The binder covers a largely helical surface of a bacterial DUF924 domain-containing protein, where aromatic, aliphatic and proline side chains lie among charged groups and exposed backbone.

Target sequence: MRDSKQDILHFWFSETEPVQWFQKNPDFDQSIRDRFRLAYTMARDGVCDHWASDADGCLALCLVLDQFPRNMFRDSAEAFATDAKALKTARLGIMRGFDQILPVIKRRFLYLPFEHSESMEDQNRAVELFATMRDDDPLGYEYALRHRDVIERFGRFPHRNAVLGRESTADELIYLSQPGAGF

The starting design is a 67-residue minibinder: SLKDLTPKQVYELTMKEAEEQGQEEAAALIKAQYDKYIAAGGENNPESKRSLKFFLYSYYFRLLRNR

Co-folded model of the target and the binder:
């Protein structure tokens, strides 16, 4: 398992083309499940917490706890199950200054756990963090603002209601009927 | 497939979409990023190439969601 963090980073930033970050693709999702399901389970269970001692390990831990579940467990509550742990990891990495030594294309994945939180405080932090990269990733900043607007309006992400067993309000149903709901 | 496109092909695809939608600010940003990539060495600079593709695909899919 010592090489797992380097394998995760190489997969995501060298083997994966950037277009694959934006598309739903079952084969891509299956490759993540085939290669990294054990790493996900171990990260979820705390076996990999020591990865957070440096920037690369912290980034790999955030990817496996925040990003990979969204690929592996589409349309399932499991997609969000480790969001809180990913956020705790990201907060630690930022406190230690690890984000500042990563290039923007990597750094954004350390910030996304804040954007995925249903907490207004975390949403405000996400907007601040993406604002620091606004020149290089202006759409990342736009999406941070859009996520915050949803949490400000509803206190939660309505597009998660069905998979989480949460009954949508009438206002949330109107939002869900609009283009762009669920980002 | 989209992942097989060269940086120039991704630029042309994304620019065409921005222009067809009348998204003048997006088109200007797309062009500025492509010019930056060329100035940095184009295909001979792998880091700049990957950053360009990230930027262009983010705009391309954002524009497709506008339809």
């Amino acid at each position: 398992m010592r090489d797992s963090k380097q394998d995760i980073l190489h997969f995501w930033f060298s083997e994966t083309e950037p277009v694959q970050w934006f598309q739903k693709n079952p084969d891509f999702d299956q490759s993540i499940r085939d290669r990294f399901r054990l790493a996900y389970t171990m990260a979820r269970d705390g076996v990999c917490d020591h990865w957070a001692s440096d920037a690369d390990g912290c980034l790999a831990l955030c990817l496996v706890l925040d990003q990979f579940p969204r690929n592996m467990f589409r349309d399932s509550a499991e997609a969000f199950a480790t969001d809180a742990k990913a956020l705790k990891t990201a907060r630690l990495g930022i406190m230690r200054g690890f984000d500042q030594i990563l290039p923007v294309i990597k750094r954004r994945f350390l910030y996304l756990p804040f954007e995925h939180s249903e907490s207004m405080e975390d949403q405000n932090r996400a907007v601040e963090l993406f604002a620091t990269m606004r020149d290089d990733d202006p759409l990342g900043y736009e999406y941070a603002l859009r996520h915050r607007d949803v949490i400000e309006r509803f206190g939660r992400f309505p597009h998660r209601n069905a998979v989480l067993g949460r009954e949508s309000t009438a206002d949330e149903l109107i939002y869900l009927s609009q283009p762009g709901a669920g980002f | 497939s989209l992942k097989d496109l060269t940086p120039k092909q991704v630029y042309e695809l994304t620019m065409k979409e921005a222009e067809e939608q009348g998204q003048e600010e997006a088109a200007a940003l797309i062009k500025a990023q492509y010019d930056k990539y060329i100035a940095a060495g184009g295909e001979n600079n792998p880091e700049s190439k990957r950053s360009l593709k990230f930027f262009l695909y983010s705009y391309y899919f954002r524009l497709l969601r506008n339809r």

The binder's third helix runs across target P18, V19, W21, F22 and I105 and on to target P138 and L139, with the target's acidic E17, D136 and E142 nearby. The structures described here are computed, and every gain, loss or tie is likewise an estimate rather than a measurement. Each step mutates the reference, meaning the best binder so far.

## Step 1: position 33

Q to R at position 33, in the second helix, is predicted to strengthen binding. The glutamine only grazes target D135, whereas arginine hydrogen bonds to the backbone of target D135 and D136. Its longer reach probably outweighs the loss of the salt bridge between binder K36 and target D136. This design becomes the reference.

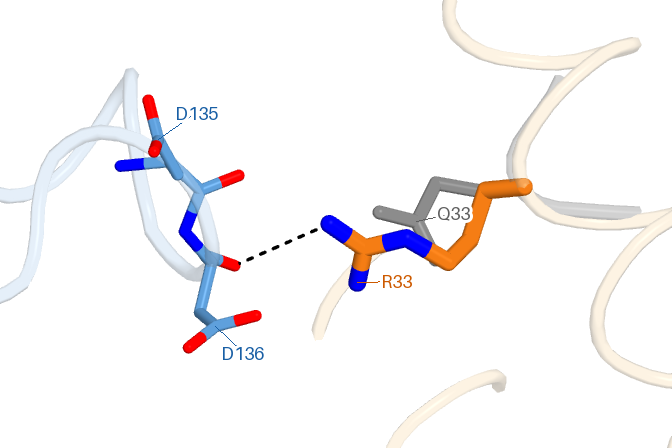
Q to R at position 33, with the old side chain in gray, the new one in orange, and target D135 and D136 in blue. Here and below, any dashes link polar atoms that lie close in one sampled model; only those that persist from model to model count as bonds in the text.

## Step 2: position 62

R to I at position 62, in the third helix, leaves the ranking about level and is not kept. Arginine touches target L139 and Y143 and pairs with target E142, but sits near the like charge of target R146. Isoleucine simply rests against target P138 and L139. Binder R65 takes over the salt bridge, which may help offset the lost contacts.

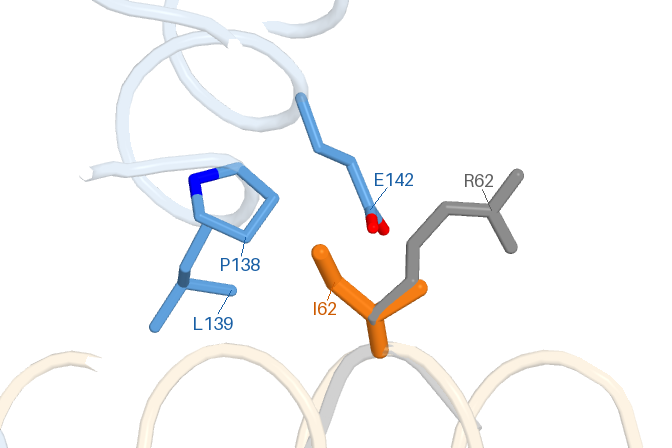
R to I at position 62 beside target P138, L139 and E142, with the old binder overlaid on the new pose.

## Step 3: position 54

With F to A at position 54, in the third helix, the design ranks lower. The ring spans target W21, F22, I105, R108 and D137, while alanine reaches only target P18 and W21. A methyl group likely leaves this mostly hydrophobic site underfilled, and the reference keeps F54.

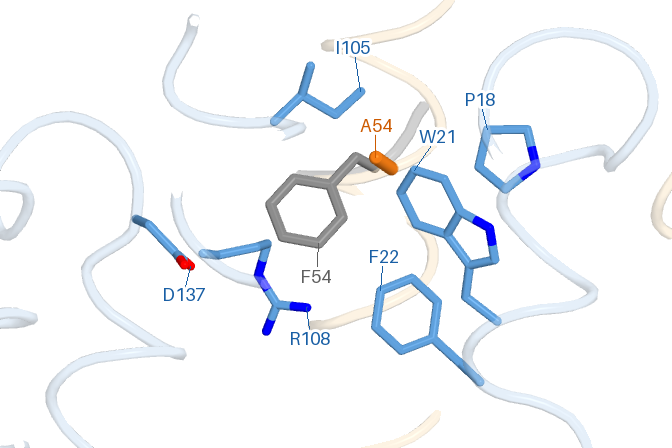
F to A at position 54 among target P18, W21, F22, I105, R108 and D137.

## Step 4: positions 51 and 58

S to V at position 51 and S to N at position 58, both in the third helix, are expected to give a weaker binder. Either residue at 51 only brushes target I105. Asparagine keeps serine's contact with target F22 and adds target L139, but the binder loses its salt bridge to target E17. This step cannot separate the mutations, and both are dropped.

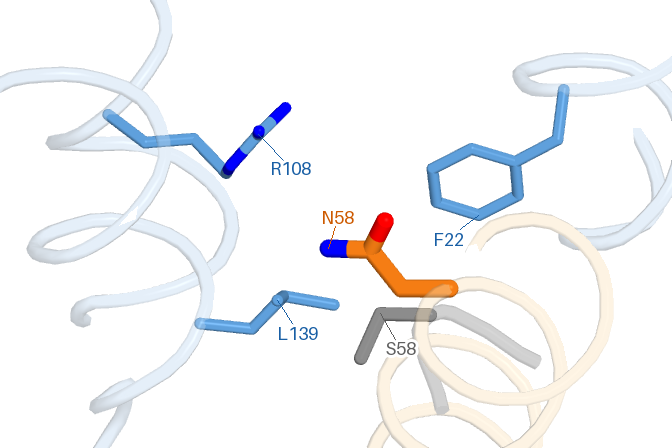
S to N at position 58 with target F22, R108 and L139.

## Step 5: position 53

K to L at position 53, in the third helix, is predicted to weaken binding. Lysine's salt bridge to target E17 gives way to a nonpolar contact with target P18, and binder K3 also loses touch with that glutamate. The new packing apparently does not repay these losses, so lysine stays.

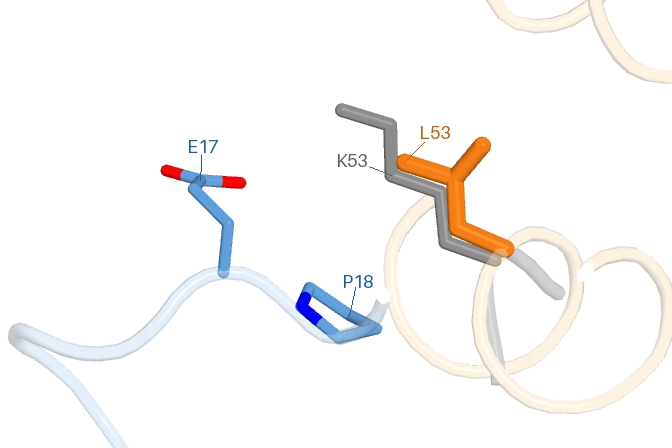
K to L at position 53 next to target E17 and P18.

## Step 6: position 57

Y to F at position 57, in the third helix, ranks higher and enters the reference. Both rings lie against target V19 and F22, so the contacts do not explain the gain. Possibly this nonpolar patch prefers a ring with no hydroxyl to desolvate.

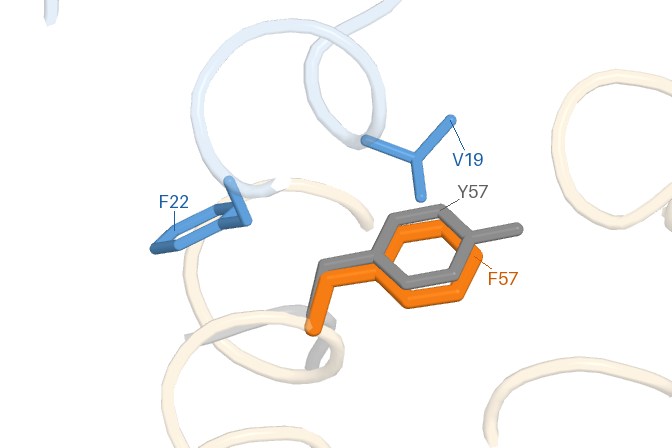
Y to F at position 57 against target V19 and F22.

## Step 7: positions 53 and 59

K to Y at position 53 together with Y to R at position 59, also in the third helix, leaves predicted binding essentially unchanged. The new tyrosine still touches target P18 but cannot form the salt bridge to target E17. Position 59 stays on target P138 and trades target L139 for a hydrogen bond to the backbone of target D135. Gains and losses may cancel, and neither mutation is carried forward.

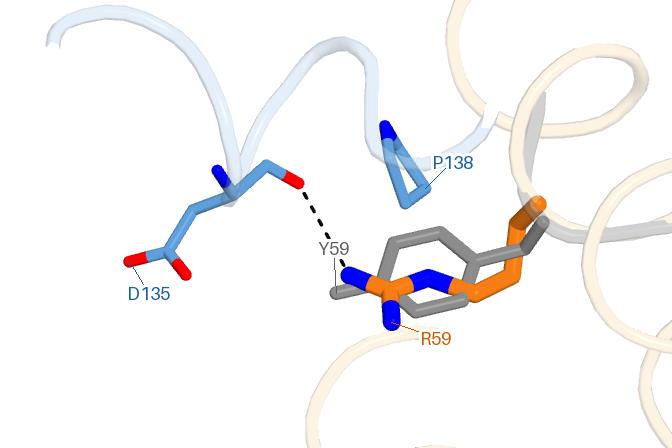
Y to R at position 59 near target D135 and P138, with the old binder overlaid on the new pose.

## Step 8: position 3

A weaker binder is expected from K to A at position 3, in the N-terminal loop. Both residues touch target E17, so the contacts offer no clear cause. A positive charge near that glutamate may help even without a salt bridge. The lysine is retained.

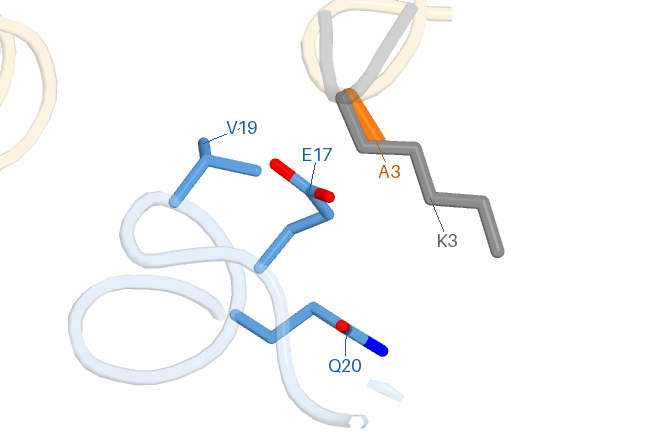
K to A at position 3 with target E17, V19 and Q20.

## Step 9: positions 50 and 65

R to Y at position 50 and R to H at position 65, at opposite ends of the third helix, together rank lower and are discarded. Tyrosine preserves the hydrogen bonds to the backbone of target F13 and T16, bonds to that of target W12 too, and reaches target W21 and I105. Histidine loses arginine's hydrogen bond to the backbone of target F183 and hardly meets the surface. That loss could be responsible, though neither mutation is isolated.

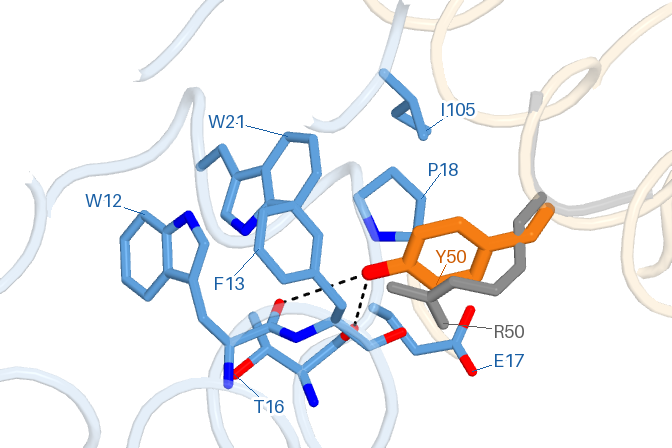
R to Y at position 50 among target W12, F13, T16, P18, W21 and I105.

## Step 10: position 65

On its own, R to Y at position 65 is predicted to weaken binding. Tyrosine leans on target R146 and gives up the hydrogen bond to the backbone of target F183. As in step 9, a ring seems a poor substitute for a long, flexible donor, and arginine remains.

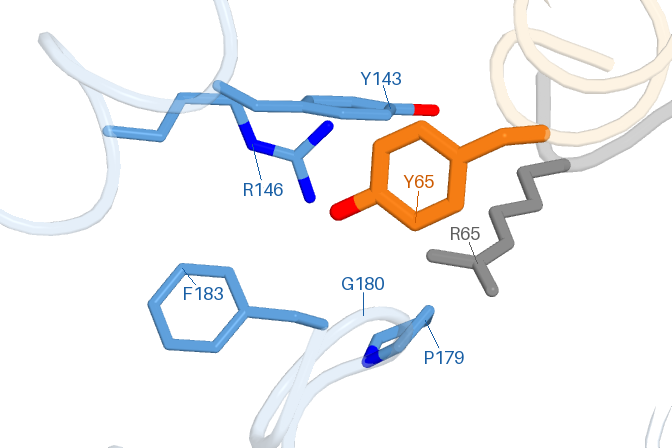
R to Y at position 65 with target Y143, R146, P179, G180 and F183.

## Step 11: position 58

S to N at position 58, this time alone, ranks lower than the reference. Asparagine again touches target L139 as well as target F22. Binder Y59, however, leaves target P138, and binder R65 moves its hydrogen bond from target F183 to target Y143. A larger polar group may sit awkwardly between hydrophobic residues, and serine is kept.

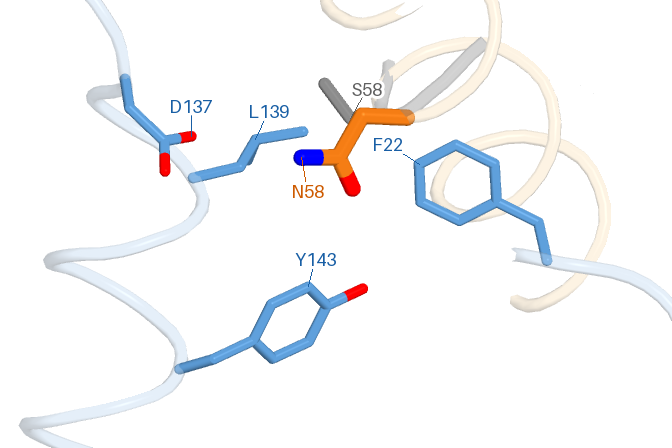
S to N at position 58 with target F22, D137, L139 and Y143.

## Step 12: positions 54 and 59

F to V at position 54 combined with Y to W at position 59 is expected to make a stronger binder, and both join the reference. Valine holds on to target W21, F22 and I105, adds target P18, and lets go of the charged target R108 and D137. Tryptophan stays on target L139, while the contact with target P138 passes to binder L29. A compact, branched residue at 54 may seat the helix better, though this step alone cannot assign the credit. The gain comes even as binder K53 loses its salt bridge to target E17.

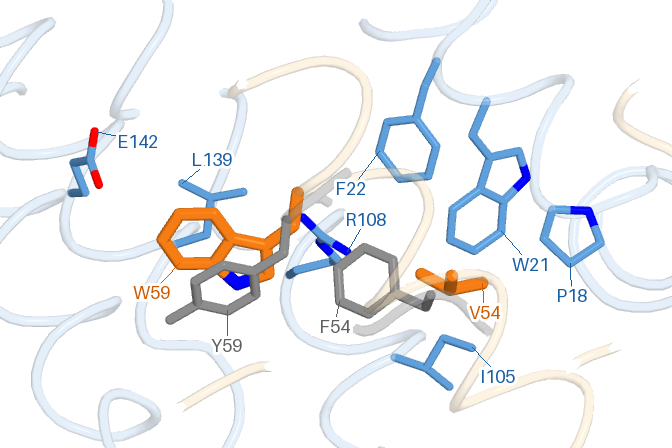
F to V at position 54 and Y to W at position 59 with target P18, W21, F22, I105 and L139.

## Step 13: positions 61 and 62

F to I at position 61 and R to L at position 62, late in the third helix, are predicted to weaken binding greatly. Isoleucine keeps target F22 and gains target L139, but loses the ring's contacts with target V19 and Q23. Leucine lies by target P138, L139 and E142, without arginine's salt bridge or its contact with target Y143. Since step 2 tolerates an aliphatic residue at 62, the lost ring is the likelier cause, though it is not tested alone. Neither mutation is adopted.

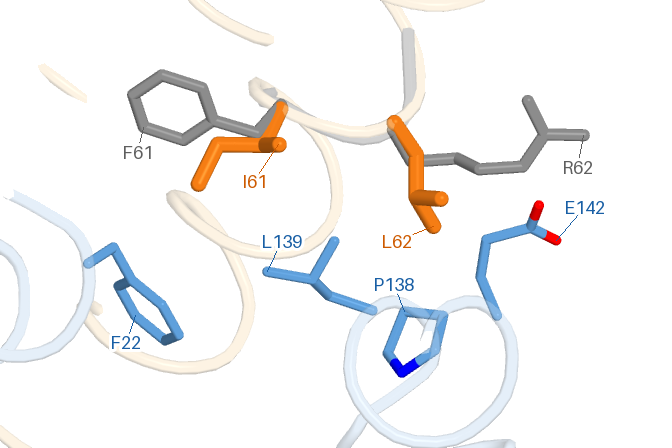
F to I at position 61 and R to L at position 62 by target F22, P138, L139 and E142, with the old binder overlaid on the new pose.

## Step 14: position 55

F to L at position 55, in the third helix, roughly ties with the reference, which stays as it is. The side chain's contact shifts from target P138 to target D136, and binder R33 forms a salt bridge with that aspartate. This may compensate for packing lost at target P18, F22 and P138.

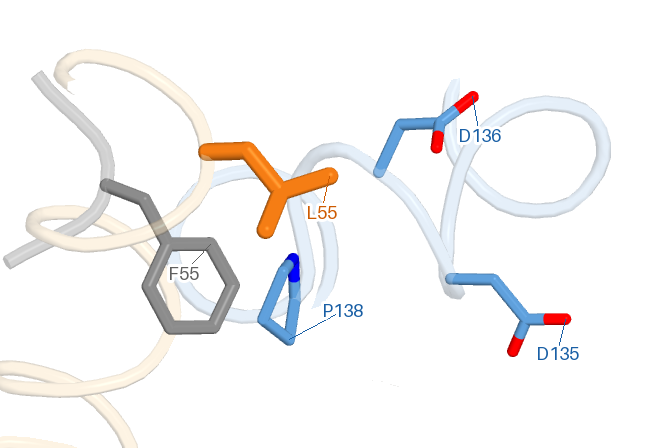
F to L at position 55 near target D135, D136 and P138.

## Step 15: positions 50 and 62

With R to E at position 50 and R to M at position 62, the design ranks far lower and is set aside. Binder R50 hydrogen bonds to the backbone of target W12, F13 and T16, whereas glutamate, which cannot donate to carbonyls, only touches target I105. Methionine maintains the contacts with target L139 and Y143 but not the salt bridge to target E142. Step 2 makes position 50 the likelier source of the drop, although both may contribute.

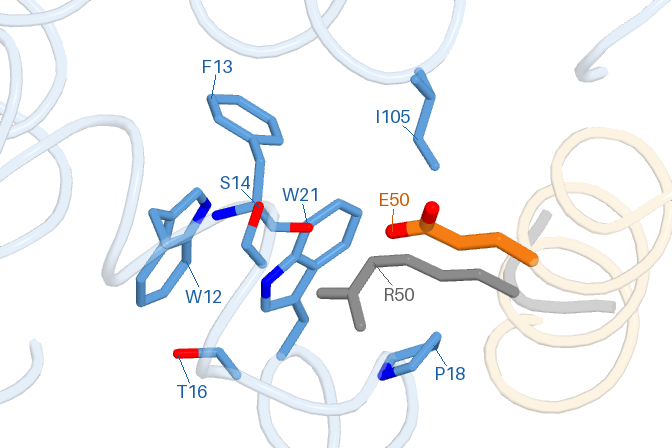
R to E at position 50 among target W12, F13, T16, P18 and I105.

## Step 16: position 54

V to F at position 54 is predicted to weaken binding, so valine stays. The ring regains target R108 and D137, but binder positions 54 and 57 both lose target P18, and binder L29 leaves target P138. Because binder W59 is unchanged, this isolates a preference for valine in this setting. Taken with step 3, it suggests that alanine is too small for the site and phenylalanine bulkier than ideal.

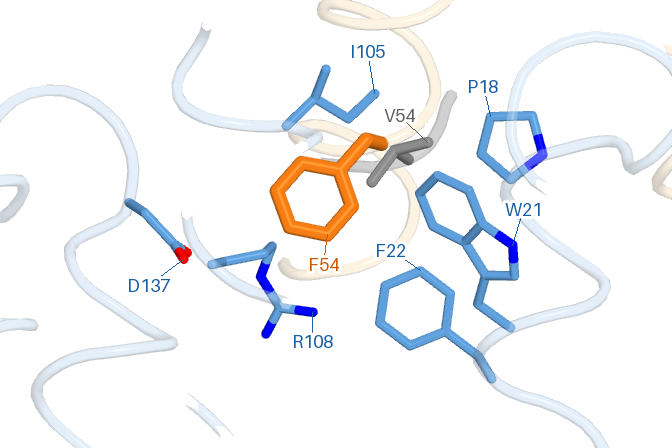
V to F at position 54 among target P18, W21, F22, I105, R108 and D137.

## Step 17: positions 57 and 59

F to Y at position 57 plus W to Y at position 59 ranks lower, and the reference stands. Position 57 still meets target P18, V19 and F22, and position 59 still meets target L139, so the contacts leave the drop unexplained. It agrees with the preference for phenylalanine in step 6, but shows no separate benefit of tryptophan.

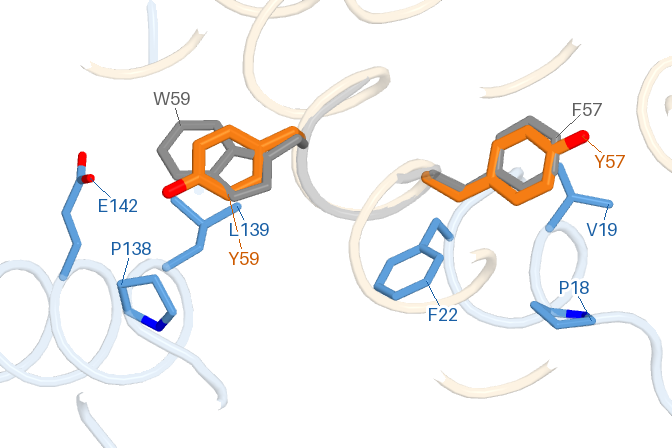
F to Y at position 57 and W to Y at position 59 with target P18, V19, F22, P138, L139 and E142.

## The final design

The best design is the one from step 12: SLKDLTPKQVYELTMKEAEEQGQEEAAALIKARYDKYIAAGGENNPESKRSLKVFLFSWYFRLLRNR

It carries Q to R at position 33, F to V at position 54, Y to F at position 57 and Y to W at position 59. It ranks far higher than the starting design, and its interface is predicted with confidence.

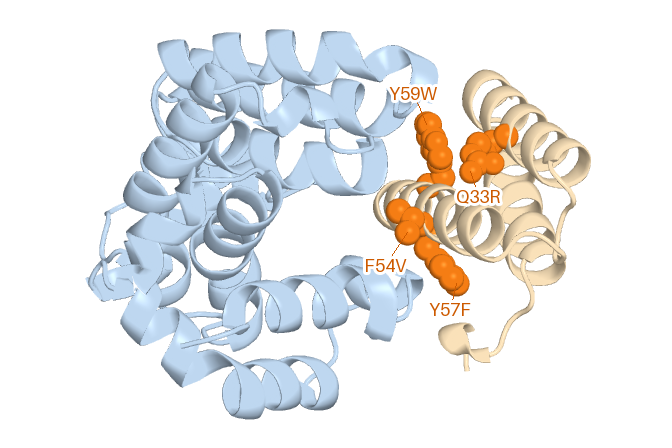
The final complex, with the target in pale blue, the binder in pale orange and the side chains that differ from the start as orange spheres.

## What this target wants

The predictions favor a helix with a nonpolar face over target P18, V19, W21, F22 and I105. On the binder, that means a medium-sized valine at 54, phenylalanine at 57, a small serine at 58 and probably an aromatic ring at 61. Near target P138 and L139 there seems to be more freedom: binder position 55 accepts phenylalanine or leucine, 62 accepts arginine or isoleucine, and tryptophan fits at 59.

Around this core, the predictions favor long, positively charged binder side chains. Arginines at 50 and 65 reach the target's backbone, and lysines at 3 and 53 lie near target E17. Arginine at 33 helps when introduced, although it makes no clear contact in the final model.

The changes to avoid, by the same predictions, are alanine at 54, asparagine at 58, a ring at 65, and alanine at 3 or leucine at 53. The largest predicted losses come from paired mutations that replace binder R62 while also putting an acid at 50 or removing the ring at 61.